Q: The target is an AsnC family transcriptional regulator from Rhodobacterales.

Target sequence: MSTPLFIQLRCKPGTTYRVAEEIALREIHSELYSTSGDYDLLMKLYVPEGEDVGKFINEQILDIPDIEHSFTTLTFKAF

Starting binder sequence: SNGGEVMIPLDALRPEVQEVLLEVVNEMRAKGLDKFDLNAAKEFIRLVREKTKNPETIQEAINILRKLVSEEILQEALNQ

A model of the two together, with the target as the first chain:
């Protein structure tokens, strides 16, 4: 069992729809929202069991073309 | 927010803290430690101290752990 990550993405102007389409095609996300403010997209996802969290983010998500900036939030189950 | 989950904004942390936290998270996930009871808190601290000797980074990681456990668990885990 794992907890989700939240990643906010800022996309190059005019490219947000294409970035969202690629995320959907890769079937990475649990939830994906269009947002206002400093970021364009908010994504909730779960890193597959056995995957390195940092490598998964860098290799499977941030290699999508037209992402200018990202902000990752980890979650943990409190006790 | 999710009830019972704590959010840690990874990209707001100093780079060394980010690197250490990700490495610790990877190892704890591999061991199936997904709830922060006393044993998980001890393992978190052990791994942090293994991954860095920078006292500032260790303290920042402990401050993160403080958000995840009761003060009683934190103090007992630090008693090593």

A: All structures and binding changes here come from computational predictions, not measurements.

Q: In the first round, is the binder variant Asp34→Pro + Phe36→Gly + Asp37→Glu + Leu68→Phe predicted to strengthen or weaken binding?

A: Predicted to weaken it greatly. In the starting binder, Phe36 and Leu68 rest against target Phe76, and Asp37 against target Phe79. The variant cannot be placed reliably. Removing the Phe36 ring may cost hydrophobic contact, but no single substitution can be blamed. The starting design remains the parent, the best so far, on which each round builds.

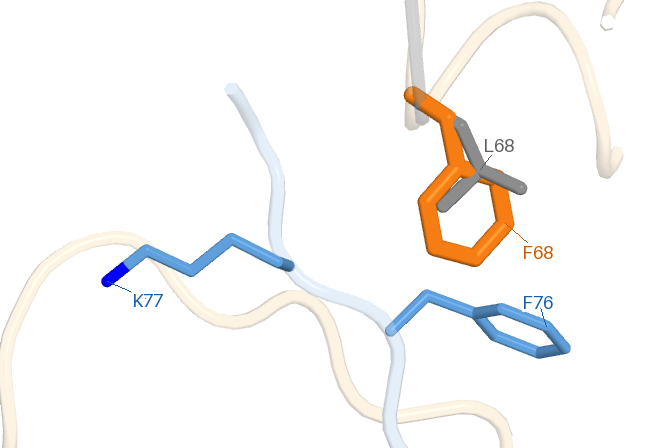
Leu68→Phe beside target Phe76 and Lys77, with the old side chain gray, the new one orange and target residues blue. These views use one predicted model apiece and draw its polar contacts as dashes; the text counts only contacts that most of the models share.

Q: Compared with the parent, does Asp11→Gln improve binding?

A: No, predicted binding declines sharply. Gln11 still touches target Phe71 and hydrogen-bonds to the backbone of target Thr72, but the backbone-to-backbone bond with Thr72 disappears. Binder Phe36 also loses target Phe76. The shorter aspartate may let the two backbones align better.

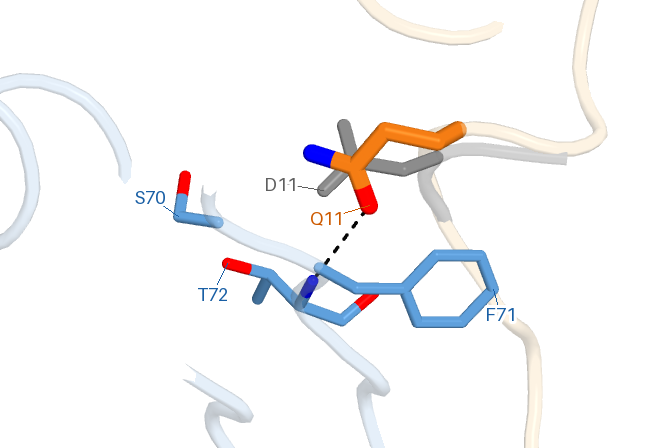
Asp11→Gln with target Ser70, Phe71 and Thr72.

Q: What is the net effect of Asn2→Trp + Leu10→Val + Arg29→Ile + Asp37→Ile?

A: A large predicted loss, with no dependable bound structure. The parent's Arg29 hydrogen-bonds to the backbone of target Val47 and Pro48, which an isoleucine side chain cannot do. That is one possible cause among the four substitutions.

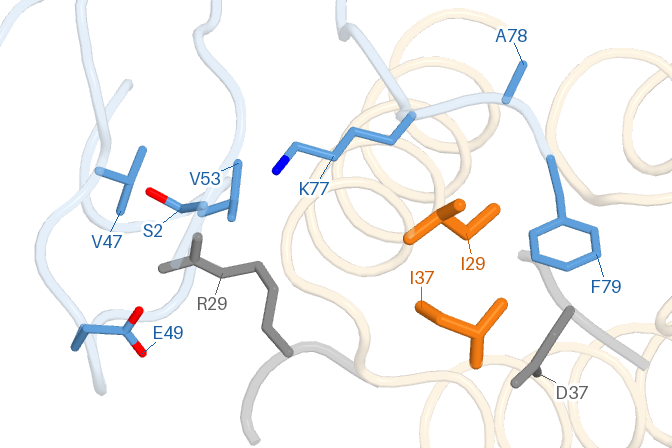
Arg29→Ile + Asp37→Ile overlaid on the parent's pose, with target Ser2, Val47, Val53 and Phe79.

Q: With Leu10→Phe, should we expect the binder to improve?

A: No, expect no meaningful change. Both residues lie against target Thr72 and Leu74 and keep the backbone bond with Thr72, while binder Asp11 adds contact with that threonine. The site seems to accept either large hydrophobic side chain. The parent stays.

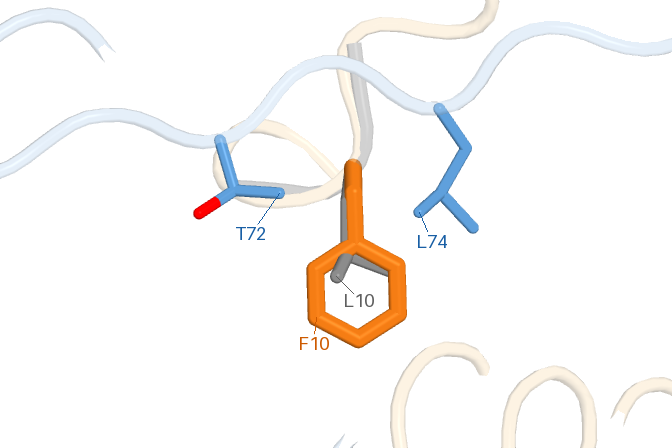
Leu10→Phe with target Thr72 and Leu74.

Q: Would swapping the parent for the Leu68→Ile variant improve it?

A: Yes, a predicted improvement, and this becomes the parent. Ile68 still meets target Phe76 but gives up a backbone bond with target Phe79. Binder Lys35 gains contact with target Lys77, binder Phe36 forms a backbone bond with that same residue, and binder Asp11 settles against target Thr72. Isoleucine branches closer to its backbone, which may help seat the binder's Lys35–Phe36 loop.

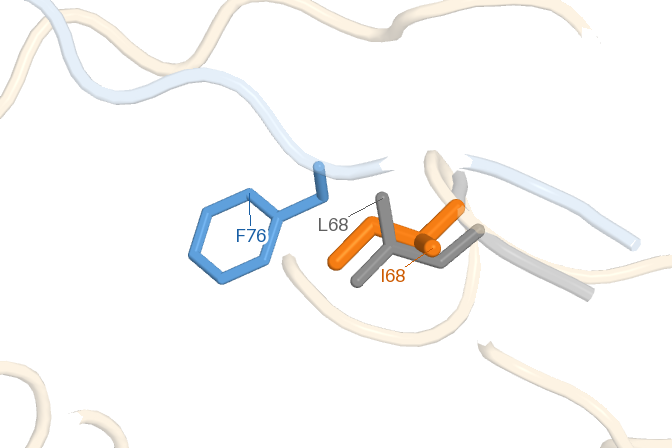
Leu68→Ile with target Phe76.

Q: Does binding rise after Leu10→Phe + Asp34→Glu + Lys35→Glu + Ala61→Leu?

A: Yes, predicted binding rises, and all four carry forward. Where Asp34 only grazes the target, the longer Glu34 hydrogen-bonds to the side chain and backbone of target Ser2. Glu35 replaces a positive charge beside target Lys77 with a negative one, forming a salt bridge. Phe10 keeps leucine's contacts, and binder position 61 has no lasting contact either way. The glutamates are plausible contributors, but this round isolates neither.

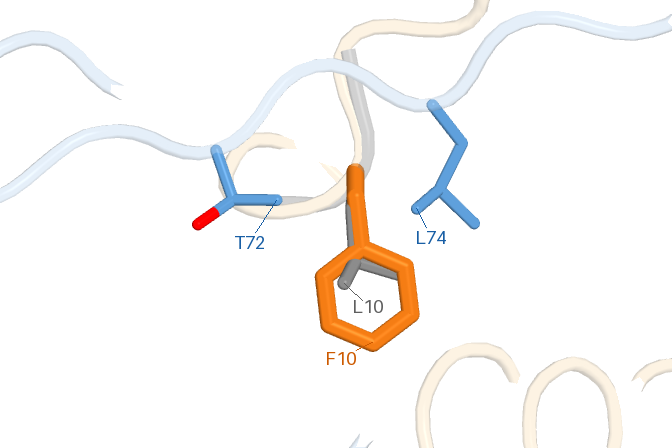
Leu10→Phe with target Thr72 and Leu74.

Q: Is Phe10→Asn predicted to strengthen or weaken binding?

A: Predicted to weaken it severely, leaving no trustworthy placement. The parent's Phe10 covers target Thr72 and Leu74, and a small polar amide is probably a poor partner for the nonpolar surface they offer.

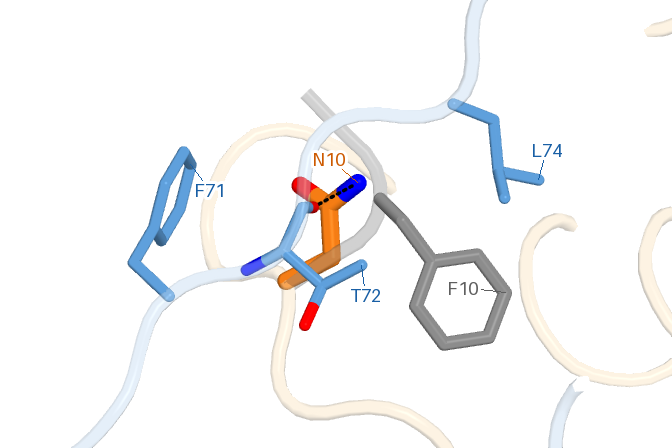
Phe10→Asn with target Phe71, Thr72 and Leu74.

Q: Does the Glu5→Asp version bind better than the parent?

A: No, predicted binding is on a par, so Glu5 stays. Either acid only brushes the target around Pro4 and Phe76, so shortening the side chain appears to matter little.

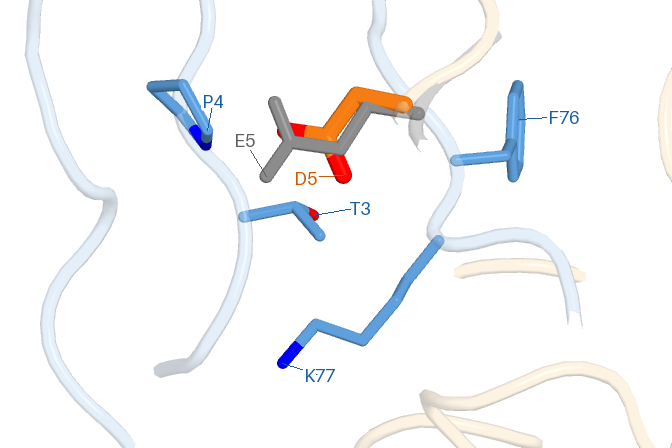
Glu5→Asp with target Thr3, Pro4, Phe76 and Lys77.

Q: What is the net effect of Ile8→Leu?

A: A large loss in modelled binding. Leu8 keeps the backbone bond with target Leu74 and the contact with target Phe76, and even adds packing against Leu74. Farther away, binder Glu34 loses a hydrogen bond to target Ser2, and binder Phe36 loses its backbone bonds with target Lys77 and Phe79. Isoleucine suits strands, and its shape here may also keep that loop aligned.

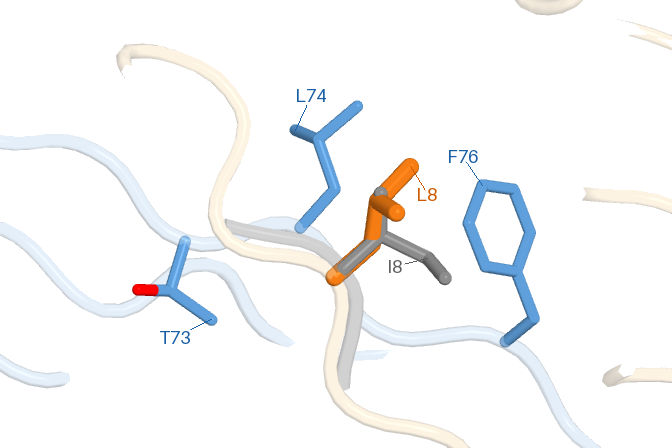
Ile8→Leu with target Thr73, Leu74 and Phe76.

Q: Should we expect an improvement from Glu35→Gln?

A: No, expect about the same binding, and the parent stays. Gln35 loses the salt bridge but still touches target Lys77 and adds target Phe79. Binder Arg29 loses target Met1, and binder Glu34 one bond to target Ser2. The salt bridge therefore looks dispensable.

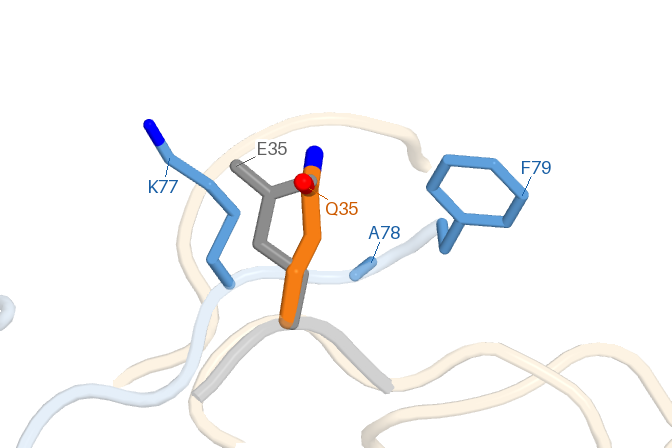
Glu35→Gln with target Lys77, Ala78 and Phe79.

Q: Would the Gly3→Ala variant be a step up?

A: No, it is predicted to be a lateral move and is not kept. Gly3 only skims target Ala78 and Phe79, and alanine skims just the former, so the added methyl seems to find little to grip.

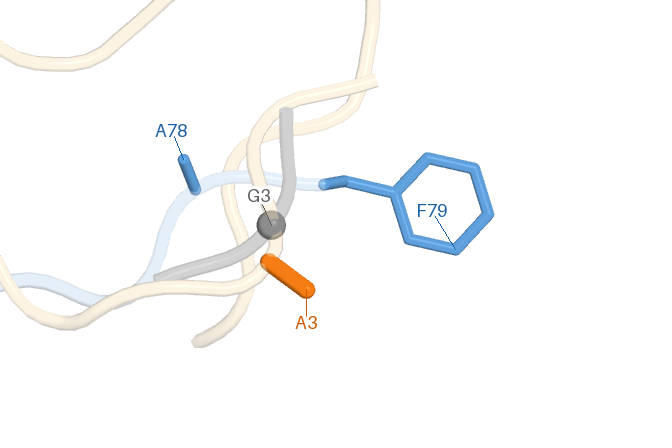
Gly3→Ala with target Ala78 and Phe79.

Q: Does binding rise after Ala12→Trp + Leu21→Val + Arg29→Ala + Glu34→Tyr?

A: No, computed binding falls steeply. Trp12 gains packing against target Phe71, and Val21 retains target Leu74. However, Ala29 loses arginine's contacts with target Met1, Val47 and Val53 and its bonds to the backbone of target Pro48 and Glu51. Tyr34 touches target Met1 and Ser2 without glutamate's hydrogen bonds, and binder Asp11 and Phe36 each lose a backbone bond. The added aromatic contact apparently cannot offset these losses.

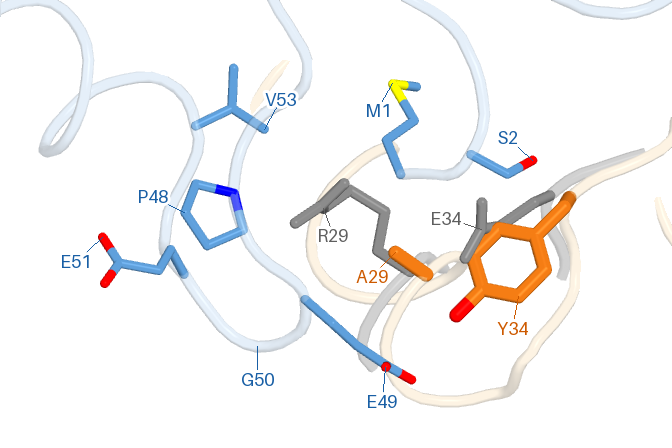
Arg29→Ala + Glu34→Tyr with target Met1, Ser2, Pro48, Glu51 and Val53.

Q: Is Asp37→Asn predicted to strengthen or weaken binding?

A: Neither; predicted binding stays about the same, and Asp37 remains. Both similarly sized residues lean on target Phe79, suggesting that this contact needs no charge.

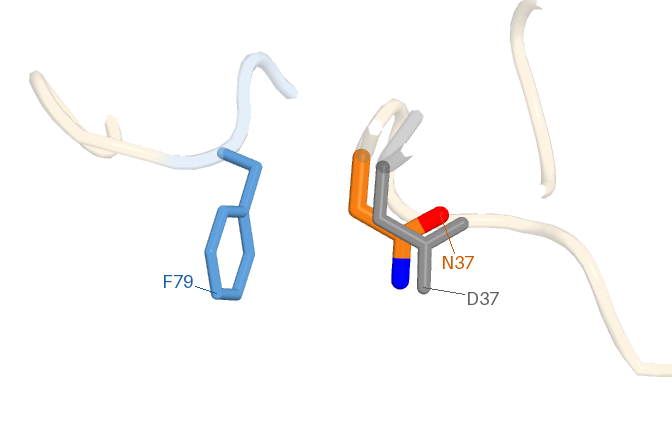
Asp37→Asn with target Phe79.

Q: Compared with the parent, does Pro9→Glu + Phe10→Leu + Arg29→Ile + Ile68→Leu improve binding?

A: No, predicted binding declines. Glu9 and Leu10 preserve their positions' contacts, but Ile29 keeps only target Met1, losing arginine's hydrogen bonds. Target Phe79 gains interactions with binder Ser1, Leu68 and Ile73 while losing its bond with binder Phe36, and binder Leu21 leaves target Leu74. Both removing Arg29 and reversing the favorable substitution at 68 could contribute.

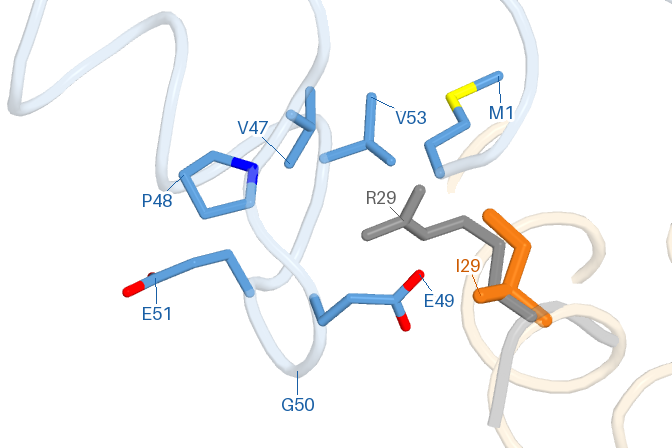
Arg29→Ile with target Met1, Val47, Pro48, Glu51 and Val53.

Q: What is the net effect of Leu22→Arg?

A: A large predicted loss. Leu22 sits against target Val53, whereas arginine meets target Gly54 instead. Binder Ala12 gains contact with target Phe71, but binder Phe36 loses its bond with target Phe79. Trading a hydrophobic pairing for a long, charged side chain is the likely cost.

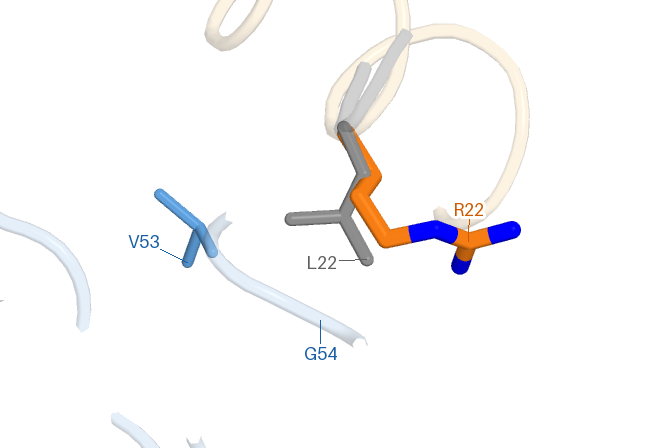
Leu22→Arg with target Val53 and Gly54.

Q: Should we expect Glu5→Val + Phe10→Val + Glu35→Lys + Asp37→Ala to improve the binder?

A: No, expect a steep decline. Val5 picks up target Thr75, but the smaller Val10 stops packing against target Thr72, though their backbone bond survives. Lys35 leaves target Lys77 for Phe79, perhaps through charge repulsion. Target Phe79 loses its contact with binder residue 37 and its bond with binder Phe36. The individual effects cannot be separated.

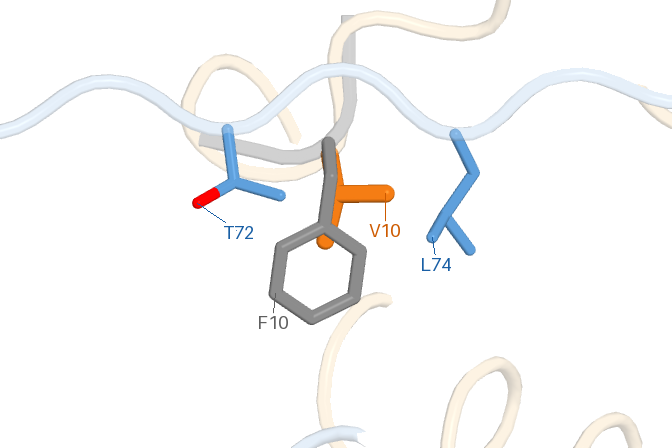
Phe10→Val with target Thr72 and Leu74.

Q: Would swapping the parent for Ile8→Phe + Asp11→His + Ala12→Ile + Glu34→Thr be an improvement?

A: No, a major predicted setback, with no reliable complex to explain it. In the parent, Ile8 and Asp11 bond to the target strand at Leu74 and Thr72. Both are sensitive to single substitutions, so bulky rings there may disrupt the pairing.

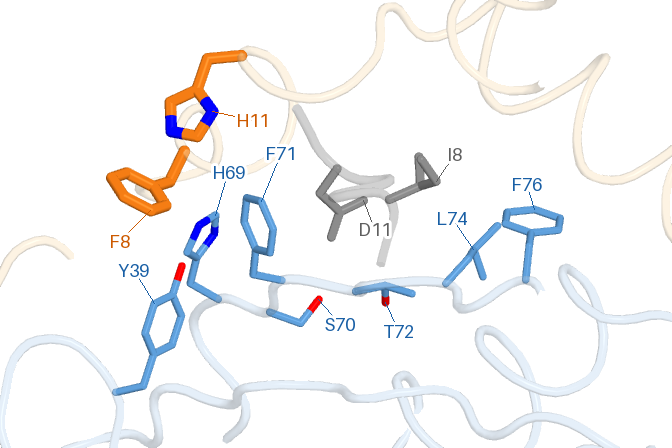
Ile8→Phe + Asp11→His overlaid on the parent's pose, with target Phe71, Thr72, Leu74 and Phe76.

Q: Which design is best overall?

A: The one carrying Leu10→Phe + Asp34→Glu + Lys35→Glu + Ala61→Leu + Leu68→Ile. It is predicted to bind far better than the start, with a confidently modelled interface.

Final sequence: SNGGEVMIPFDALRPEVQEVLLEVVNEMRAKGLEEFDLNAAKEFIRLVREKTKNPETIQELINILRKIVSEEILQEALNQ

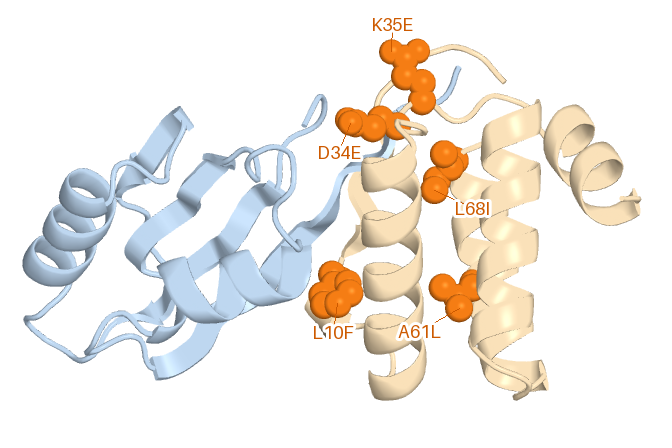
The final complex, with the target pale blue, the binder pale orange and side chains differing from the start as orange spheres.

Q: What does this target want from a binder?

A: The predictions favor backbone pairing of binder residues 4, 6, 8, 10 and 11 along target Thr72 to Ala78. Within that stretch they prefer isoleucine at 8, leucine or phenylalanine at 10, and aspartate at 11.

They also favor hydrophobic cover: binder Val25, Phe36 and Ile68 on target Phe76, binder Leu21 on target Leu74, and binder Leu22 on target Val53. Binder Arg29, which bonds to the target's Pro48–Glu51 loop, looks worth keeping, though it is only replaced alongside other substitutions. The best design has glutamate at 34, while 35 accepts glutamate or glutamine, and 37 aspartate or asparagine. Small changes at binder positions 3 and 5 make little difference.

The predictions argue against a small polar residue at binder position 10, arginine at 22, and even the seemingly mild leucine at 8 or glutamine at 11.